A binder for the PqqA peptide chaperone from Campylobacterales faces a surface of mixed chemistry, where nonpolar side chains lie among amides and charged groups. It must cover the former without stripping water from polar atoms and leaving them unpaired.

Target sequence: MHKEKLIAVNNHFQLQFEKAQDCFVLLYPEGMVQLNQSAGEIMNQCDGTKNFNQIVETLEKKFDMSGLEKDVEAFFTEAFERKWVNYVD

Starting nanobody (VHH) sequence: ELQLVESGGGLVQAGGSLTVSCAASGRPVILDAMGWSRQAPGKERELVAVIELFGSAKYADTVKGRFTISRDNAKNTLYLQMNSLKPEDTAMYYCAAKTVYRDDEDYWGQGTQVTVSG

Backbone model:
Amino acid sequence: MHKEKLIAVNNHFQLQFEKAQDCFVLLYPEGMVQLNQSAGEIMNQCDGTKNFNQIVETLEKKFDMSGLEKDVEAFFTEAFERKWVNYVD
Amino acid sequence: ELQLVESGGGLVQAGGSLTVSCAASGRPVILDAMGWSRQAPGKERELVAVIELFGSAKYADTVKGRFTISRDNAKNTLYLQMNSLKPEDTAMYYCAAKTVYRDDEDYWGQGTQVTVSG
């Protein structure tokens, strides 16, 4: 994982908050994925303006938490494997 | 695959305290919604407490102020601290996890028995 590069939701997907379900979803041509709260909150930071460390810092500040690095890194391992996110150069 | 194993149950006097644990293995439960449910003989399973990484812990009214759910992500373990125990808290206590995909089936452990004598 390249922690210094900016991370964005892959343009194959559209991240959207669905009020009826009270959750974030990833929309794509063949369907959608419903995310739990934690996955949705992390994906919502992946707008191409923040790298890994900045995303962790933003989440820790937003939720008044510490020690999220390993949790967020494990999420991104899965998210990159599934191609939900990519790097922005 | 994710496996959940509860432990720490036992016999305790009314008014006493007990901590039950749930060890997760197979993968980190990093972003799972984790919770405890219990089932007393002849009753339906009842949600006791739930916690998610970014959300506040939520409790059933019957245990508020007495029970505390917590998690240690480094140990991949969920805890339930039970204080001021009552005979009606007697039940099999089950750990559950729901993955990042909200429409997946829950993962459940086999349970740990808590018996409160009174």

Binding was never measured; all structures and outcomes described here were computed. Residues are numbered sequentially along each chain, not by an antibody scheme. Each variant was made from, and compared with, the best design so far, and substitutions were carried forward only where stated.

## I30V and G55K

The predicted consequence of I30V with G55K was essentially preserved binding. Binder Val30, in CDR1, lay against target Asp71, and binder Lys55, in CDR2, against target Gln37. The starting design could not be placed reliably on the target, so there were no earlier contacts for comparison.

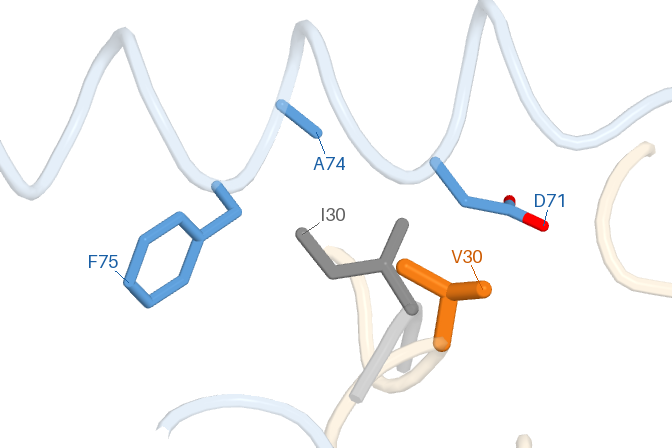
I30V near target Asp71, Ala74 and Phe75, with the old side chain in gray, the new one in orange and target residues in blue. Throughout, dashed lines are the polar contacts of just the one model drawn; the text goes by what most predictions agree on, which may be fewer bonds.

## R102K

R102K likely left complex formation unaffected, according to the prediction. This CDR3 substitution kept the positive charge. Binder Lys102 touched target Cys23 and Gln34 and paired with Gln34 through a main-chain hydrogen bond, but brought no clear advantage over the start.

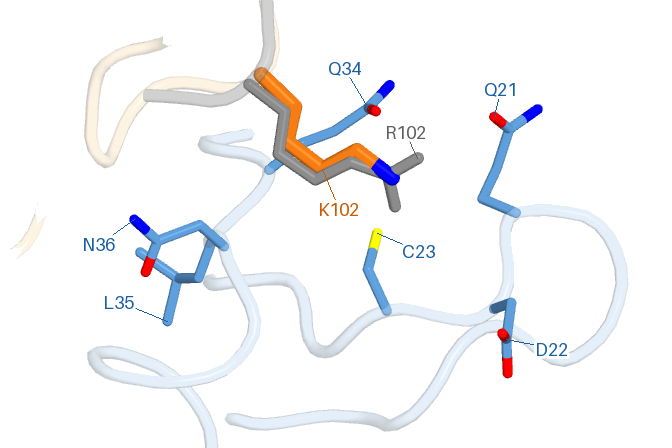
R102K beside target Gln21, Cys23, Gln34 and Asn36.

## R102N

For the R102N variant, modelled binding probably persisted unchanged. A short, neutral amide replaced the binder's long cation, but neither design had a dependable placement from which to read contacts.

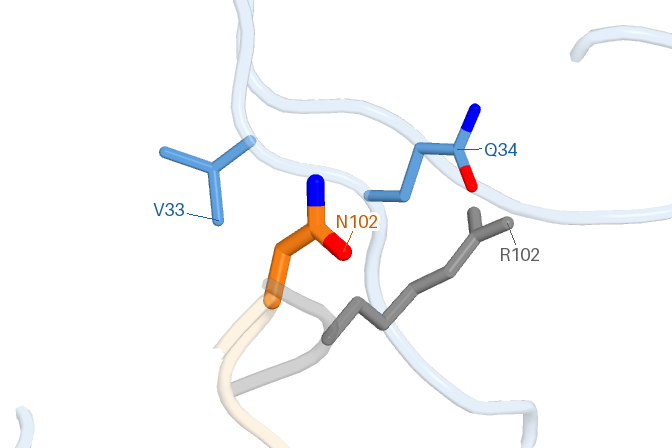
R102N near target Val33 and Gln34, with the old binder superimposed on the new pose.

## F54Y

The computed consequence of F54Y was weakened binding. The substitution added a hydroxyl to an aromatic ring in CDR2. With both complexes uncertain, no particular contact could account for the loss.

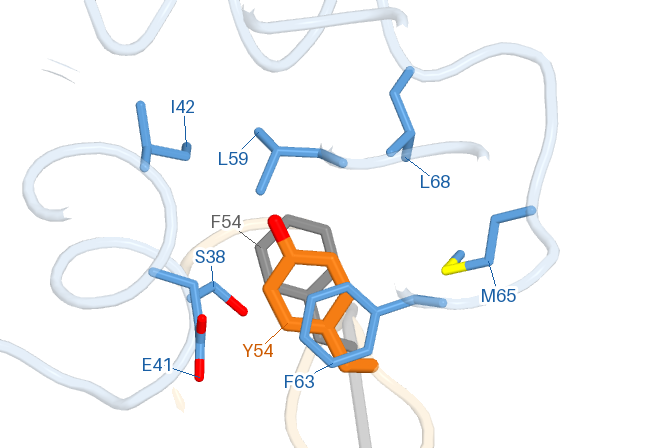
F54Y among target Ser38, Ile42, Leu59, Phe63 and Leu68.

## L31K and F54Y

L31K with F54Y was predicted to disfavor complex formation. Both substitutions made nonpolar binder side chains more polar, one in CDR1 and one in CDR2. The binding geometry remained unresolved, as did the separate contribution of Lys31.

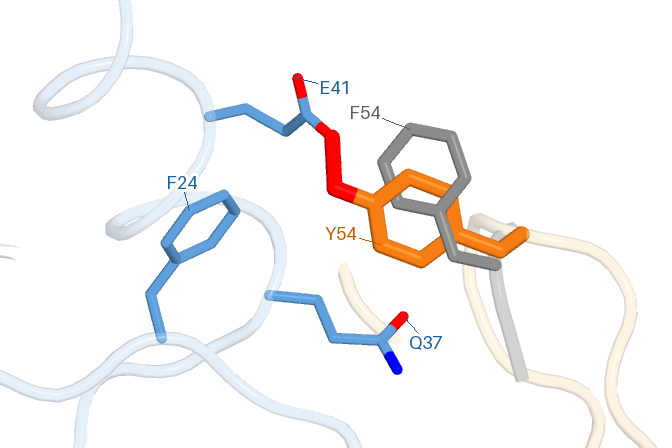
F54Y near target Phe24, Gln37 and Glu41, with the old binder overlaid on the new pose.

## E52D

For the E52D variant, predicted binding deteriorated. Aspartate kept the charge at this CDR2 position but shortened the side chain by one methylene. Reach may therefore have mattered, although no trustworthy pose was available to support that inference.

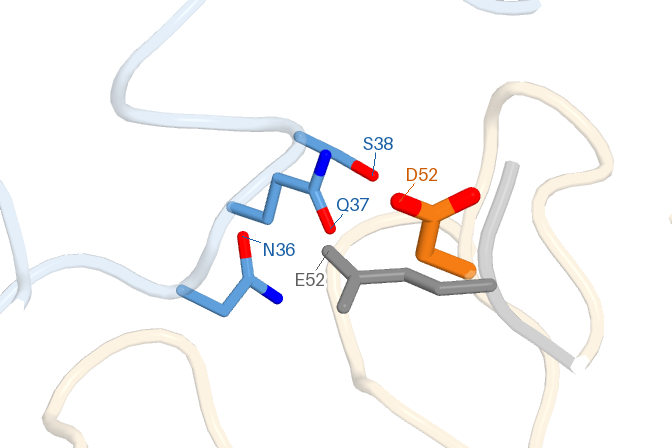
E52D beside target Asn36, Gln37 and Ser38.

## I30S and Y101V

The predicted consequence of I30S with Y101V was greatly strengthened binding. Unlike the start, this variant adopted a well-defined pose. Binder Ser30 hydrogen-bonded to target Asp71, while binder Val101, in CDR3, nestled against target Val33 and Trp84.

A small hydroxyl is a natural partner for a carboxylate, and a compact hydrocarbon may have fitted the nonpolar patch more easily than tyrosine. Neither substitution was tested alone, so the gain belonged to the pair. Both were carried forward in the new best design so far.

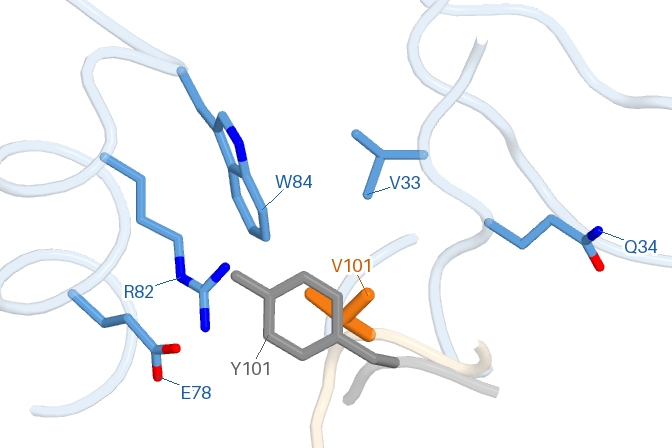
Y101V near target Val33, Glu78, Arg82 and Trp84.

## D103N

D103N likely left modelled complex formation unaffected. Binder Asp103, in CDR3, had only grazed target Met32 and Gln34. Asn103 hydrogen-bonded to the backbone of both and rested against Gln34, and binder Leu31 gained contact with target Asp71. These additions yielded no evident benefit, and Asp103 was kept.

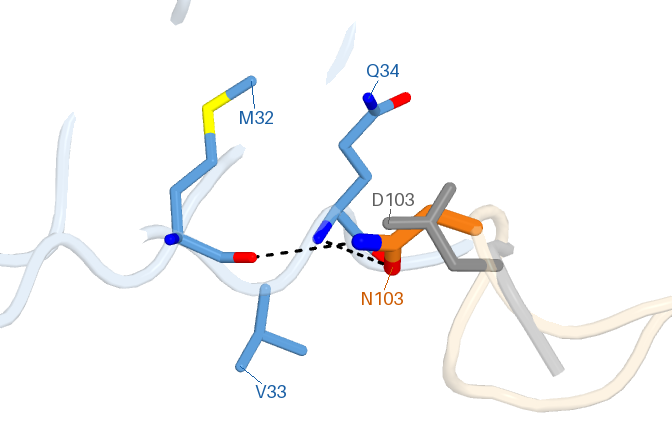
D103N alongside target Met32, Val33 and Gln34.

## F54Y on the Ser30/Val101 background

For this F54Y variant, binding to the target was expected to deteriorate. Binder Phe54 had occupied a largely hydrophobic pocket formed by target Ser38, Glu41, Ile42, Leu59, Phe63, Met65 and Leu68. Of these, Tyr54 touched only Phe63.

The binder also shifted. Its Pro28 and Ser30 gained contacts around target Asp71, but its Leu31 lost target Asn36 and Phe75, and its Glu52 lost a hydrogen bond to the target Gln37 backbone. The pocket plausibly could not accommodate the added hydroxyl, consistent with both earlier Tyr54 variants.

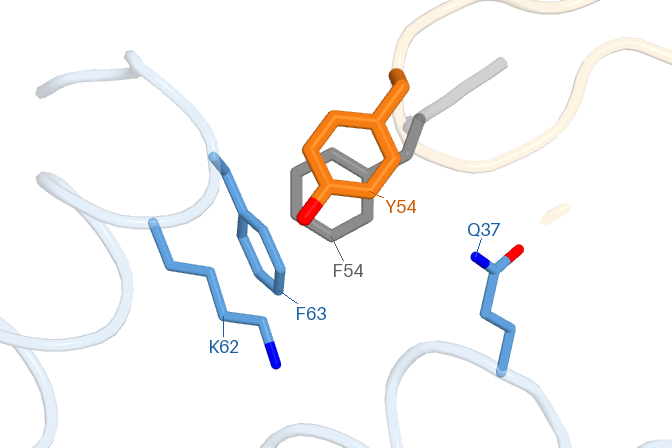
F54Y near target Gln37, Lys62 and Phe63, with the old binder superimposed on the new pose.

## L53I and R102K

The modelled consequence of L53I with R102K was weakened binding. Binder Ile53, in CDR2, retained the leucine's contacts with target Ser38, Leu68 and Asp71 and added Met65. Binder Lys102 lost the arginine's hydrogen bond to the target Gln21 backbone but kept its other contacts.

Because R102K alone had been neutral, the branching of isoleucine close to the backbone was a possible cause. That earlier comparison used a different background, however, and did not settle the question.

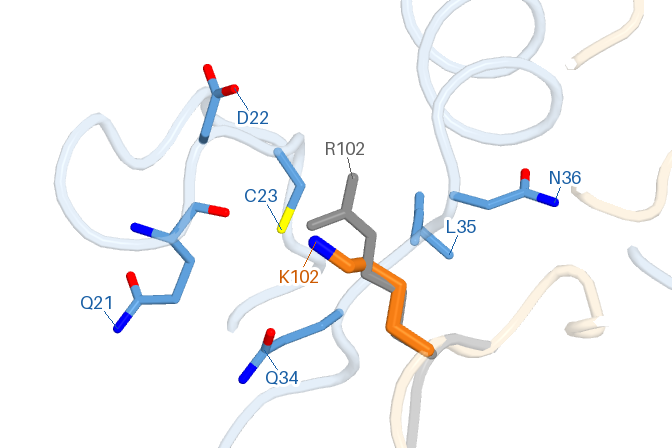
R102K with target Gln21, Cys23, Gln34 and Leu35.

## T99S and R102A

T99S with R102A was predicted to leave complex formation largely unaffected. Binder Ser99, in CDR3, kept the threonine's backbone hydrogen bond to target Asn36. Binder Ala102 gave up target Gln21 and Cys23, yet still lay along Gln34, Leu35 and Asn36 and retained the main-chain bond with Gln34. Binder Val100 lost its packing against Asn36.

Tolerance of so large a truncation suggested that position 102 contributed more through its backbone than through its charge. Neither substitution was retained.

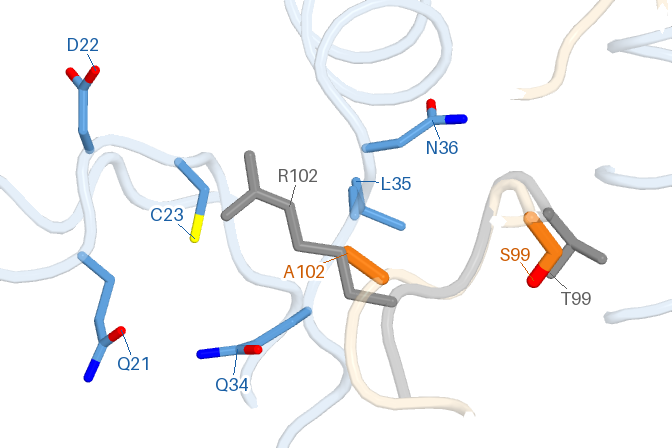
R102A and T99S near target Gln21, Cys23, Gln34 and Asn36.

## L53H and T99Q

For the L53H/T99Q variant, computed binding deteriorated sharply. Binder His53 touched target Met65 and Leu68 but lost the leucine's contacts with Ser38 and Asp71, both of which binder Leu31 picked up. Target Asn36 lost its hydrogen bond to the binder backbone at position 99 and its packing against binder Val100.

A polar ring may have been a poor replacement for leucine, and the longer glutamine may have displaced CDR3. The two effects could not be separated.

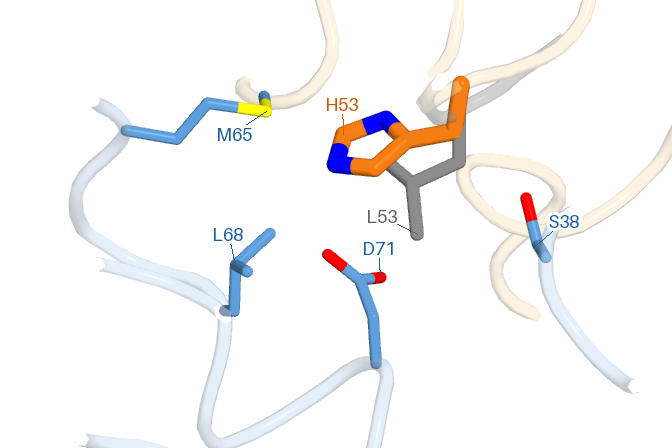
L53H among target Ser38, Met65, Leu68 and Asp71.

## V100K

V100K was predicted to strongly disfavor complex formation. Binder Val100 had formed a main-chain hydrogen bond with target Asn36 and fitted against Asn36 and Ala39. With lysine there, the binder could no longer be positioned reliably. A long, charged side chain probably could be neither housed nor hydrated in the space valine had filled.

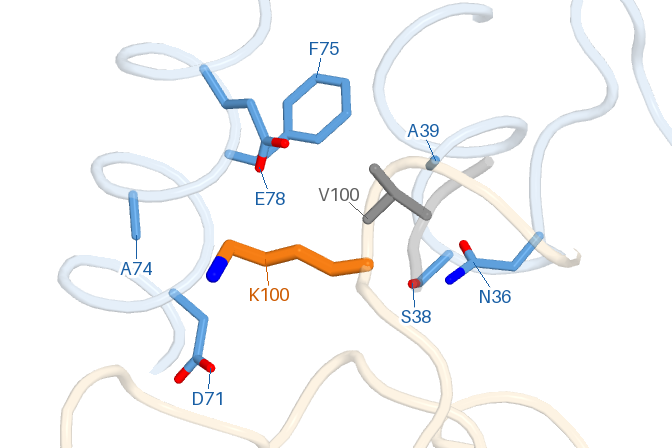
V100K near target Asn36, Ala39, Phe75 and Glu78.

## D103E

The predicted consequence of D103E was strengthened binding. Where binder Asp103 had made only glancing contact, Glu103 lay against target Gln34 and hydrogen-bonded to its backbone. The extra methylene plausibly brought the carboxylate within reach of the target strand.

Asn103 had made similar contacts without benefit, so a hydrogen bond alone did not explain the gain; length and charge may have mattered together. D103E was carried forward into the best design so far.

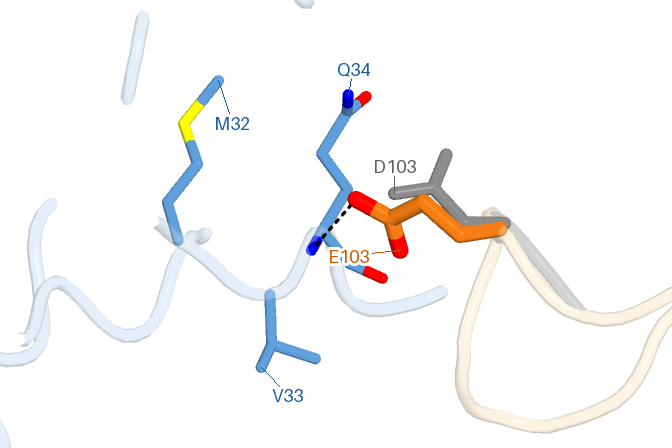
D103E alongside target Met32, Val33 and Gln34.

## R102P

For the R102P variant, modelled binding deteriorated severely. Binder Pro102 scarcely reached target Gln34, and the arginine's hydrogen bonds and packing were gone. Neighboring binder Glu103 also lost its hold on Gln34.

Proline lacks an amide hydrogen and restricts backbone conformation. Since alanine had been tolerated here, disrupted main-chain pairing was a likelier explanation than removal of the arginine side chain.

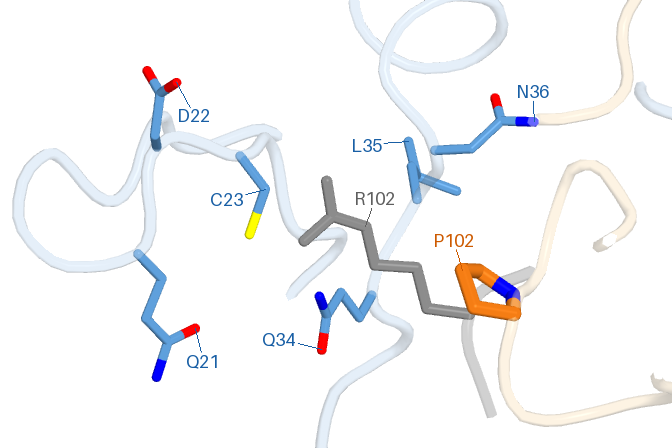
R102P beside target Gln21, Cys23, Gln34 and Asn36.

## V100Y

The computed consequence of V100Y was weakened binding. Binder Tyr100 kept the main-chain bond with target Asn36 and the contacts with Ala39 and Trp84. It also reached target Phe75 and hydrogen-bonded to Glu78, but no longer packed against Asn36.

Surrounding contacts were rearranged, with losses between binder Thr99 and target Asn36 and between binder Glu52 and target Gln37, and some gains in CDR1. The larger ring may have cost more in overall fit than its new interactions returned.

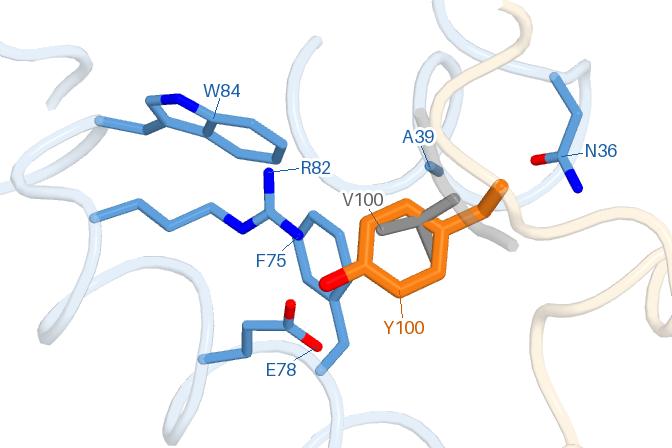
V100Y among target Asn36, Ala39, Phe75, Glu78 and Trp84.

## F54I and T99I

F54I with T99I was expected to disfavor complex formation by a wide margin. Binder Ile54 still touched target Ser38, Glu41 and Phe63, but not Ile42, Leu59, Met65 or Leu68. Binder Ile99 lost the backbone hydrogen bond to target Asn36, while binder Val100 and Val101 lost packing against target Asn36 and Val33, respectively.

An underfilled pocket and a disturbed CDR3 could each have contributed, and neither substitution was examined alone.

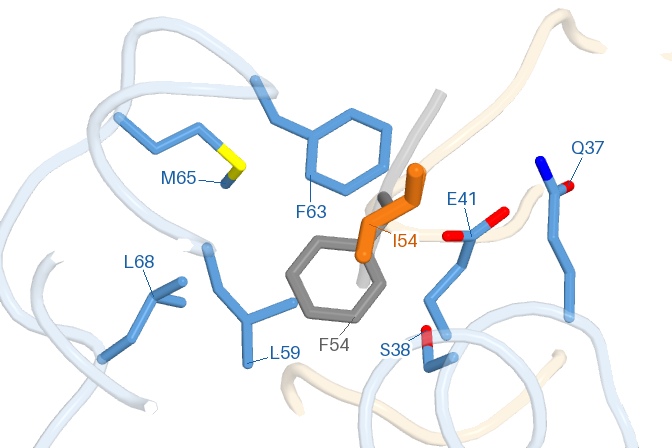
F54I near target Ser38, Glu41, Leu59, Phe63 and Leu68.

## A33T

For the A33T variant, predicted binding improved. Binder Ala33, in CDR1, had hardly contacted target Asn36, whereas Thr33 hydrogen-bonded to it. Binder Glu52 gained contact with Asn36 and a hydrogen bond to target Ser38, and binder Leu31 exchanged target Ala74 for Asp71.

The backbone bond from binder Thr99 to Asn36 was lost, indicating that it was dispensable here. The new hydroxyl probably gave Asn36 an alternative partner within a better-connected polar network. A33T was retained.

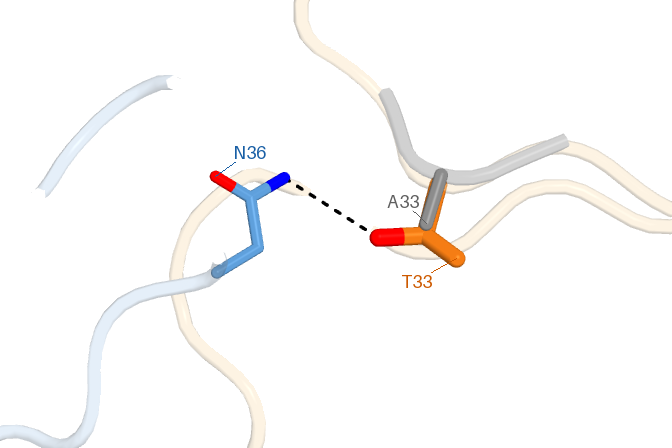
A33T beside target Asn36.

## The final design and the target's preferences

The best design overall carried I30S, A33T, Y101V and D103E. It was predicted to bind far better than the start, with a confidently modelled interface.

Final sequence: ELQLVESGGGLVQAGGSLTVSCAASGRPVSLDTMGWSRQAPGKERELVAVIELFGSAKYADTVKGRFTISRDNAKNTLYLQMNSLKPEDTAMYYCAAKTVVREDEDYWGQGTQVTVSG

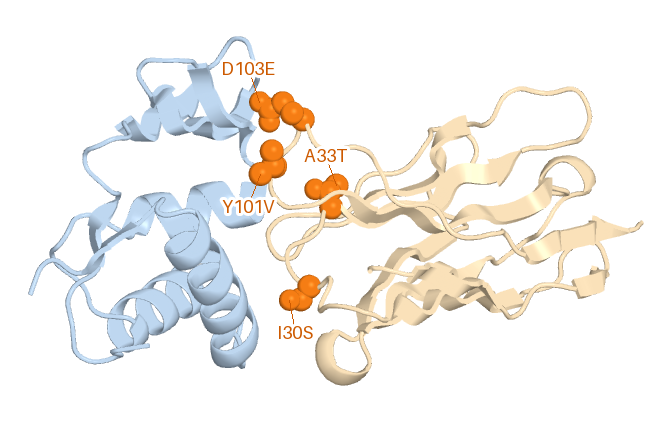
The whole final complex, with the target in pale blue, the binder in pale orange and side chains that differ from the start as orange spheres.

The predictions favored nonpolar side chains matched in size to their sites. Binder Phe54 filled the pocket around target Ile42, Leu59 and Phe63, with binder Leu53 alongside against target Leu68, and binder Leu31 covered target Phe75. Compact valines at binder positions 100 and 101 suited the patch around target Val33, Ala39 and Trp84.

They also favored polar groups of suitable reach. Small hydroxyl side chains at binder positions 30 and 33 met target Asp71 and Asn36, although Ser30 was only assessed together with Val101. Glutamate was preferred to aspartate at binder positions 52 and 103, where it reached the target backbone at Gln37 and Ser38, and at Gln34, respectively. Binder positions 100 and 102 paired main chain to main chain with target Asn36 and Gln34, and position 102 appeared to tolerate different side chains provided that pairing survived.

The predictions argued against proline at binder position 102, lysine or tyrosine at 100, and tyrosine at 54. Evidence from paired substitutions also suggested caution with isoleucine at 54, replacements for Leu53, and larger residues at 99. Additional contacts were not sufficient in themselves: the favored designs added polar partners while keeping the pocket filled and the backbones paired.